The target is the molybdopterin synthase sulfur carrier subunit from a Verrucomicrobiota bacterium, a small protein that carries sulfur for molybdenum cofactor synthesis. The sequence shown may be one domain of it.

Target sequence: MTVRAEFYSRLKEIVGASTLEIALPDKATVSDLIQQLLSEYPKLRDFQNSMLFGIGVEFVEKKHTLRDGNVIAIMPPVQGG

The binder is an antibody Fv, a heavy-chain variable domain (HC) paired with a light-chain one (LC).

Starting binder sequence: VH: EVQLQQSGPELVQPGASVKISCKTSGYPFIELAIHWVKQSHGKSLEWIGGIMIILDRISYKQSFKDKATLTVDKSSSTAYMELNSLTSEDSAVYYCATEPFRYWGQGTLVTVSA VL: DILLTQSPAILSVSPGERVSFSCRASQSVILDLHWFQQRINGSPRLLIEYADELRSGIPSRFSGSGSGTDFTLTINSVESEDIADYYCQQIIQEPFTFGSGTKLEIK

Structure prediction before any mutation:
Amino acid sequence: MTVRAEFYSRLKEIVGASTLEIALPDKATVSDLIQQLLSEYPKLRDFQNSMLFGIGVEFVEKKHTLRDGNVIAIMPPVQGG
Amino acid sequence: EVQLQQSGPELVQPGASVKISCKTSGYPFIELAIHWVKQSHGKSLEWIGGIMIILDRISYKQSFKDKATLTVDKSSSTAYMELNSLTSEDSAVYYCATEPFRYWGQGTLVTVSA
Amino acid sequence: DILLTQSPAILSVSPGERVSFSCRASQSVILDLHWFQQRINGSPRLLIEYADELRSGIPSRFSGSGSGTDFTLTINSVESEDIADYYCQQIIQEPFTFGSGTKLEIK
Repeated sequence: MTVRAEFYSRLKEIVGASTLEIALPDKATVSDLIQQLLSEYPKLRDFQNSMLFGIGVEFVEKKHTLRDGNVIAIMPPVQGG
Repeated sequence: EVQLQQSGPELVQPGASVKISCKTSGYPFIELAIHWVKQSHGKSLEWIGGIMIILDRISYKQSFKDKATLTVDKSSSTAYMELNSLTSEDSAVYYCATEPFRYWGQGTLVTVSA
Repeated sequence: DILLTQSPAILSVSPGERVSFSCRASQSVILDLHWFQQRINGSPRLLIEYADELRSGIPSRFSGSGSGTDFTLTINSVESEDIADYYCQQIIQEPFTFGSGTKLEIK
């Protein structure tokens, strides 16, 4: 299956793009997506335990199962000011 | 430990509008997604829509796109839902919920008089 | 939209009995199904997340099982405080739909 990752703030700078199309095994989770991204973009490791993930208007956890065509917002932790 | 406090009951005339508030506390407002749920005549629960505050993303169930408007006021940590052109079919209890459905407000009864 | 069918509409049991609530989805929701309790005049209360994960603070007599399209909520030994309506909800896709509910009555 294929999903689209959207990167925000400094994560966009680490990846060098605002979006990426990612191929994943069927029934892959957000955790599987993150592991694949960490292999391609090691600097994301500094955020691996603090990133926020969204699909539509809802936050999703790492155990959430992805579906073909999902658009996942990947955000750094919220910082005041 | 998110707490959600909703505005009080509303008795309104057909054709009017009502704006329900949902004040949050106990967690950073910007990190919330606020959902709204209708419960008609005691039993049915129906998702109306939601707003992810950090990205300012709003989504509605299709049947509510012309009925409900979701907004937030970040300075008061309050989410709002406005219902327009009220009919007797809009009489219900309306809930706000978050995380995503772990914490619920106490509900707001809207009664549209005949 | 994903339709959730709950059965039966009403369960009437004696205290201490084991009771099961059924929820069937019109298409696979994998494990993305939640269970709620709603007492009279109360707000919905989340009991079970992701089919079988008991939420912190919920009594251990509650459990969930199932995957795909068929899901079950079980109360191992019903107590009088369990008198309520019970709803399932899918969270795999918008719109996030709920079942019609099952009312639990204690004889």

Numbering runs sequentially along each chain as shown. Binder residues carry the label HC or LC; the others belong to the target.

The site joins strand residues such as E6, Y8 and M75 to loop residues including V57, E58, F59, E61, K63, T65, R67 and V78. It is greasy around V57, F59 and V78, acidic at E6, E58 and E61, and basic at K63 and R67. In the starting model, HC covers the greasy and acidic parts, while LC mostly faces K63, T65 and R67.

Both the structures and the binding effects described here come from calculation; nothing was measured at the bench. Each round tests a change on the parent sequence, the best design so far.

## Round 1: LC L31->N

L31 lies in CDR-L1 and has no steady contact with the target. The substitution swaps a greasy side chain for a polar one. It is predicted to be neutral, so the parent sequence stays as it is. N31 makes no steady contact either, which probably explains why so large a change in polarity matters so little.

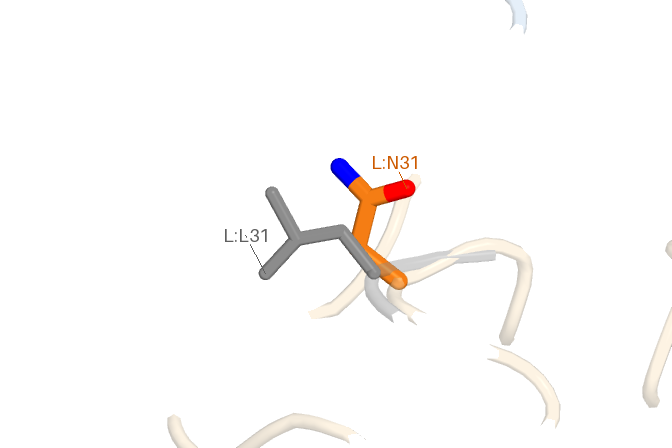
Close-up of LC L31->N, with the old side chain in gray and the new one in orange; no target residue is close enough to be drawn. Only one of the repeated predictions is pictured each time, with dashes for its possible hydrogen bonds; some don't hold up in repeat predictions, and the text doesn't count them.

## Round 2: LC D32->N

Next door in CDR-L1, D32 only grazes target residues H64 and T65. Asparagine is similar in size but uncharged. The substitution ranks lower, and D32 is kept. Yet N32 gains contacts: it hydrogen-bonds to H64 and to the backbone of T65, and packs against both. The added contacts do not explain the result; losing a negative charge near basic K63 may be part of it.

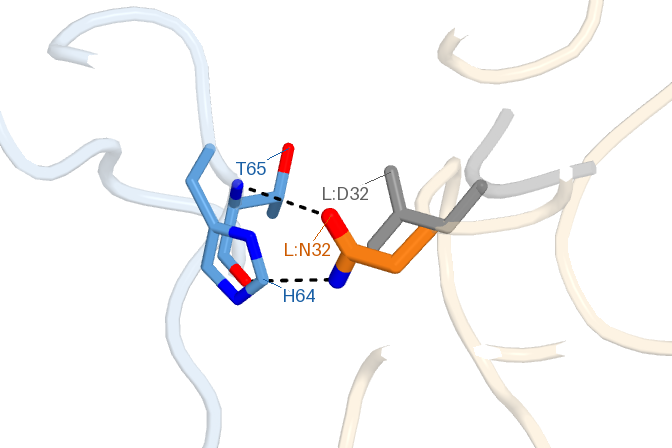
Close-up of LC D32->N beside target residues H64 and T65.

## Round 3: LC E94->H

E94, in CDR-L3, hydrogen-bonds through its side chain to the backbone of target V57. Histidine replaces this acid with a ring. The change is disfavored by the calculation and is not carried forward. H94 still packs against V57, but the hydrogen bond is gone. Losing the acid's negative charge is a possible reason for the drop.

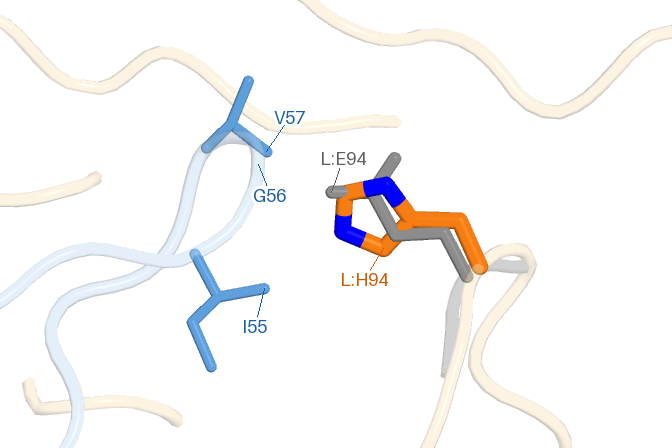
Close-up of LC E94->H beside target residues I55, G56 and V57.

## Round 4: HC S59->P

S59 sits in CDR-H2, where it packs against target V57. Proline is greasier and restricts the backbone. The calculation places this variant far below the parent sequence, which remains unchanged. The model offers no trustworthy position for P59, so its contacts cannot be read. Proline's rigidity may disturb the loop.

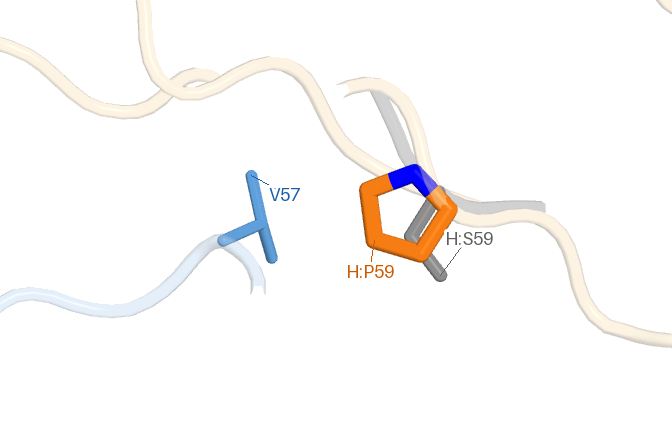
Close-up of HC S59->P beside target residue V57.

## Round 5: HC I30->V

In CDR-H1, I30 rests against target V78, greasy against greasy. Valine trims the side chain slightly. The substitution is predicted to be neutral, and isoleucine stays in the parent sequence. V30 keeps the packing against V78, so a slightly smaller greasy side chain seems to serve equally well.

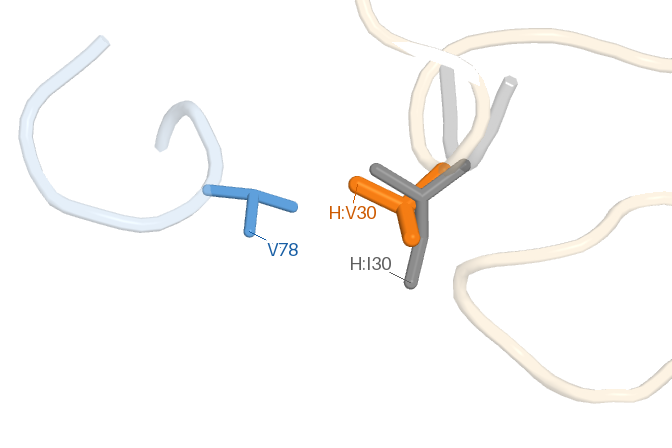
Close-up of HC I30->V beside target residue V78.

## Round 6: LC E94->D

This round returns to E94 and its hydrogen bond to the backbone of V57. Aspartate keeps the negative charge on a shorter side chain. In silico it performs about as well as the parent sequence, which keeps E94. D94 has no steady target contact, although LC E53 now also packs against K63. Set beside the histidine result, this suggests that the charge may matter more than the hydrogen bond.

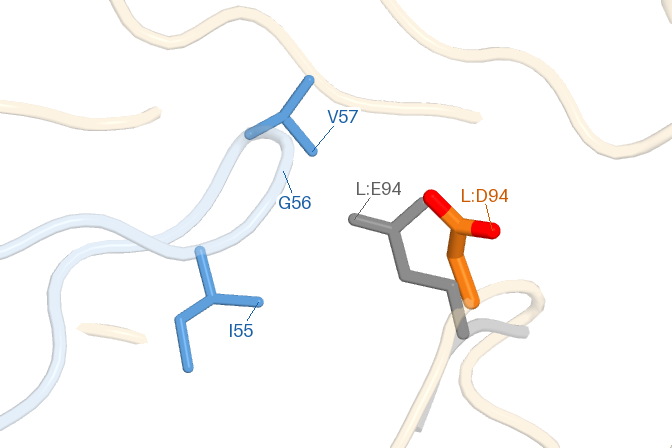
Close-up of LC E94->D beside target residues I55, G56 and V57.

## Round 7: HC G50->P and HC I58->L

Two CDR-H2 residues change together. Both G50 and I58 only brush against target V57. The pair is predicted to be strongly deleterious, and neither substitution is kept. No reliable pose emerges for either new residue. Replacing flexible glycine with rigid proline is the more drastic change, but the two were not separated, so the blame cannot be assigned.

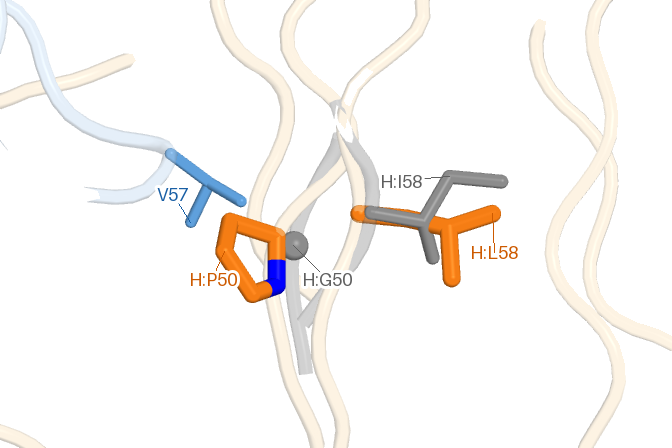
Close-up of HC G50->P and HC I58->L, laid onto the earlier design's pose, beside target residue V57.

## Round 8: LC E53->D

E53, in CDR-L2, forms a salt bridge with target K63. Aspartate carries the same charge on a shorter side chain. The variant ranks level with the parent sequence, and E53 remains. D53 also forms the salt bridge with K63, so preserving the charge pair is the likely reason little changes.

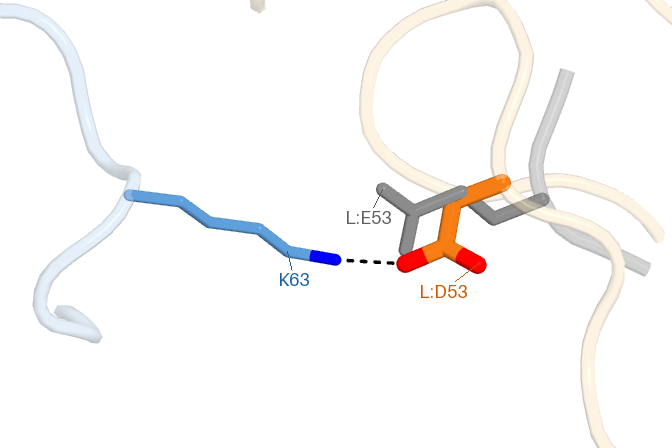
Close-up of LC E53->D beside target residue K63.

## Round 9: HC A33->I

A33 is a small CDR-H1 residue packed against target F59. Isoleucine adds greasy bulk. It underperforms the parent sequence in silico by a wide margin, so alanine stays. The modelled position of I33 cannot be trusted. The likeliest reading is that the space beside F59 is too tight for a larger side chain.

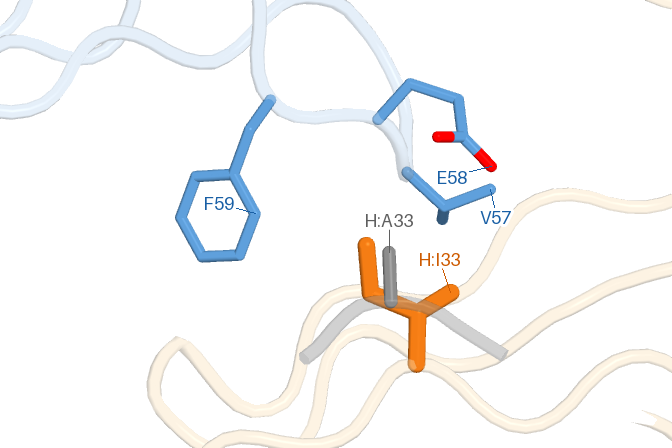
Close-up of HC A33->I beside target residues V57, E58 and F59.

## Round 10: HC A33->W

The same alanine, still against F59, now gives way to tryptophan, a large aromatic that could in principle stack on another ring. The calculation strongly disfavors it, and A33 is retained. Again there is no dependable pose to interpret. Excess size remains the simplest inference, with any aromatic benefit failing to make up for it.

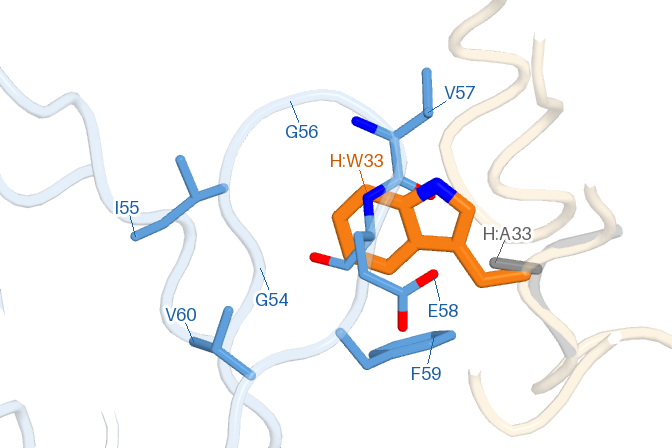
Close-up of HC A33->W, laid onto the earlier design's pose, beside target residues that include V57, E58 and F59.

## Round 11: HC R57->Y

R57, in CDR-H2, forms a salt bridge with target E6, hydrogen-bonds to Y8 and packs against V57. Tyrosine is aromatic and uncharged. The substitution ranks lower, leaving R57 in place. Y57 merely skims G56 and V57. Losing the positive charge that pairs with E6 probably accounts for the drop.

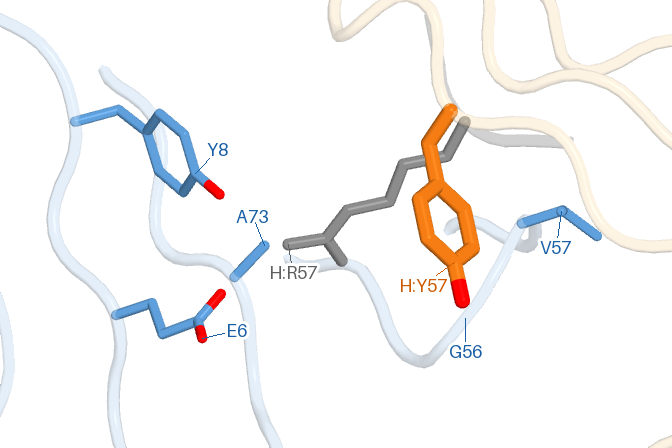
Close-up of HC R57->Y beside target residues E6, Y8, G56, V57 and A73.

## Round 12: HC A33->Y and HC M52->L

Here A33, packed on F59, becomes tyrosine, while M52 in CDR-H2, which packs against V57, E58 and F59, becomes leucine. The pair ranks far lower, and neither substitution is adopted. Neither new side chain has a believable placement. Bulk at position 33 is a plausible culprit, given the isoleucine and tryptophan results, but the contribution of M52->L stays unknown.

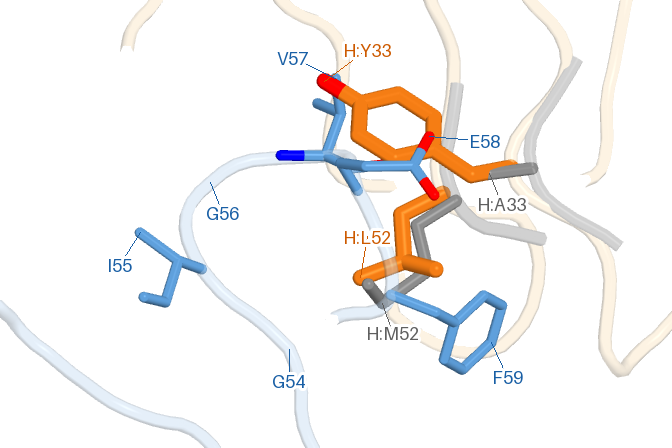
Close-up of HC A33->Y and HC M52->L, laid onto the earlier design's pose, beside target residues that include V57, E58 and F59.

## Round 13: HC R57->S

R57, with its E6 salt bridge and Y8 hydrogen bond, is tested again, this time as small, polar serine. The calculation disfavors this version too, and arginine stays. S57 has only slight contact with G56 and V57. As with tyrosine, the missing positive charge is the likely cause.

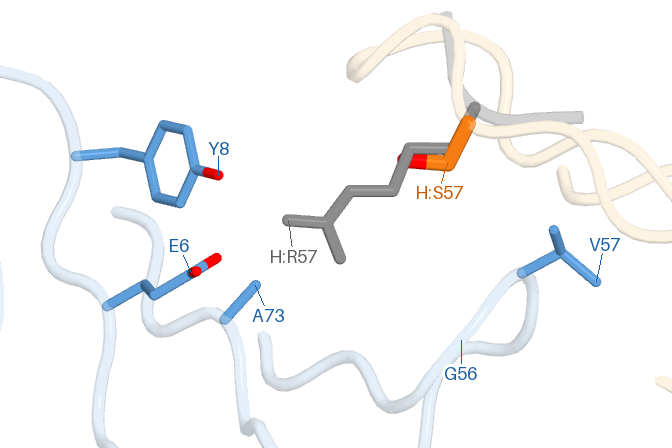
Close-up of HC R57->S beside target residues E6, Y8, G56, V57 and A73.

## Round 14: HC E99->Q

E99 lies in CDR-H3 without a steady target contact, next to P100, which packs on E58. Glutamine keeps nearly the same size but removes the charge. The substitution outperforms the parent sequence in silico, and Q99 is carried forward. Q99 gains no steady contact of its own, though HC R57 now packs against G56. Removing a negative charge near the target's acidic residues may ease repulsion.

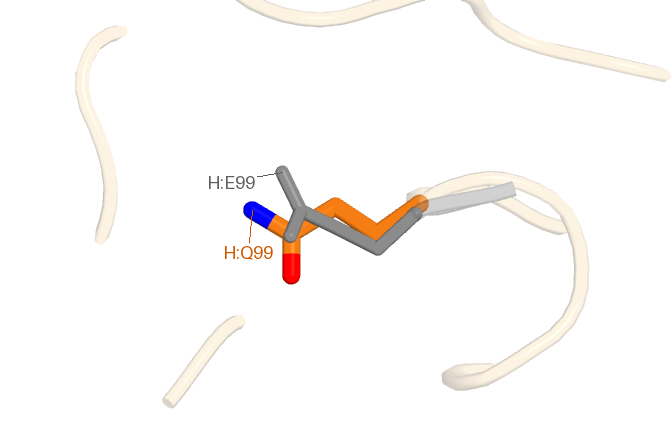
Close-up of HC E99->Q; no target residue is close enough to be drawn.

## Round 15: HC P100->R

In the parent sequence, now containing Q99, P100 packs against target E58. Arginine brings length and a positive charge. It is predicted to be beneficial, and R100 joins Q99. Its side chain forms a salt bridge with E61 and hydrogen-bonds to the backbone of F59, while its own backbone hydrogen-bonds to E58. HC R57 loses some contacts with G56 and V57. Attraction between arginine and the acidic patch plausibly outweighs that loss.

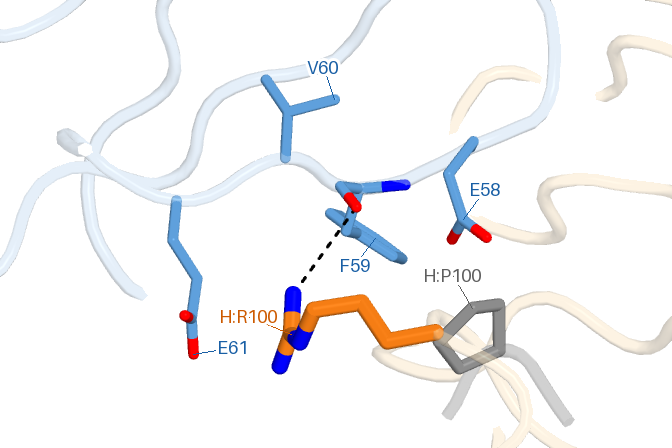
Close-up of HC P100->R beside target residues E58, F59, V60 and E61.

## Round 16: HC P28->N and LC L31->N

Two polar substitutions go in together. Neither P28, in CDR-H1, nor L31 has a steady target contact. The pair is favored by the calculation, and both enter the parent sequence. N28 just reaches V78, and N31 still touches nothing steadily. Elsewhere, LC I30 packs against R67, LC I92 gains a backbone hydrogen bond to R67, and HC R57 bonds to the backbone of G56. L31->N was neutral alone in an earlier parent, which points tentatively to P28->N, but that change was never tested by itself.

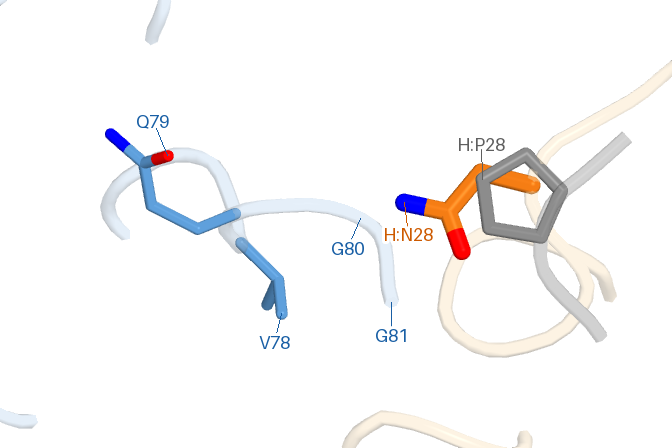
Close-up of HC P28->N beside target residues V78, Q79, G80 and G81.

## Round 17: LC I30->S

I30, in CDR-L1, packs against target T65 and R67. Serine is smaller and polar. The variant is predicted to be deleterious, and I30 stays. S30 hydrogen-bonds to T65 and still packs there, but contact with R67 disappears, as do the LC I92 backbone bond to R67 and the HC R57 bond to G56. Reduced greasy surface is a likely contributor.

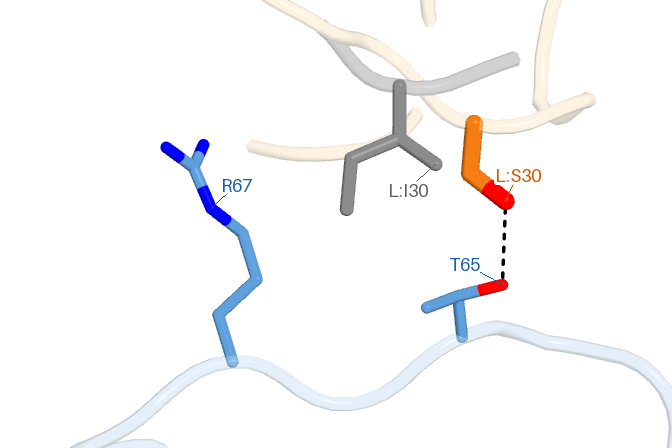
Close-up of LC I30->S beside target residues T65 and R67.

## The final design

The best design is therefore the parent sequence from round 16, carrying HC P28->N, HC E99->Q, HC P100->R and LC L31->N. It ranks far higher than the start.

Final binder sequence: VH: EVQLQQSGPELVQPGASVKISCKTSGYNFIELAIHWVKQSHGKSLEWIGGIMIILDRISYKQSFKDKATLTVDKSSSTAYMELNSLTSEDSAVYYCATQRFRYWGQGTLVTVSA VL: DILLTQSPAILSVSPGERVSFSCRASQSVINDLHWFQQRINGSPRLLIEYADELRSGIPSRFSGSGSGTDFTLTINSVESEDIADYYCQQIIQEPFTFGSGTKLEIK

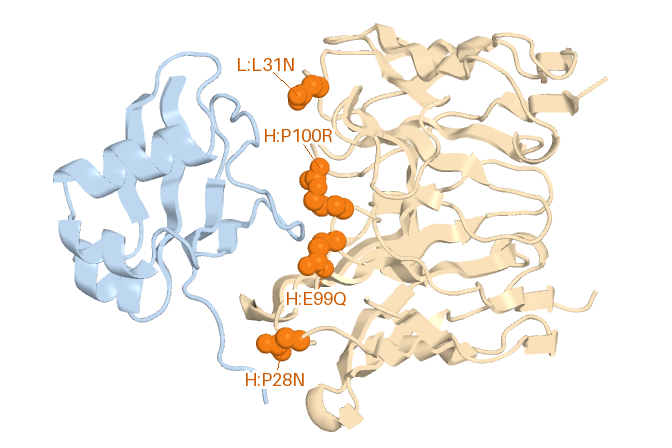
The whole final complex, with the target in pale blue, the binder in pale orange and the side chains that differ from the start as orange spheres.

## What this target wants from a binder

The predictions favor matching charge to each side of the site. Toward E6, HC position 57 needs arginine; tyrosine and serine both rank lower. Near E58 and E61, arginine at HC 100 and an uncharged residue at HC 99 are favored. The final model retains R100's backbone bond to E58 but no longer shows its salt bridge with E61, which HC R102 still makes, so the exact source of the gain is uncertain.

Toward K63 and R67, acids suit the light chain. Glutamate or aspartate works at LC 53 and LC 94, whereas histidine at 94 and asparagine at 32 rank lower. LC 30 favors greasy isoleucine over serine.

Against V78, HC 30 accepts isoleucine or valine. Beside F59, HC 33 should stay small: isoleucine and tryptophan both fare far worse, as does tyrosine, though it was tested only alongside M52->L. Proline at HC 59 is best avoided, and proline at HC 50 is suspect, though it was never separated from I58->L. Asparagine at HC 28 looks promising but still needs a test of its own.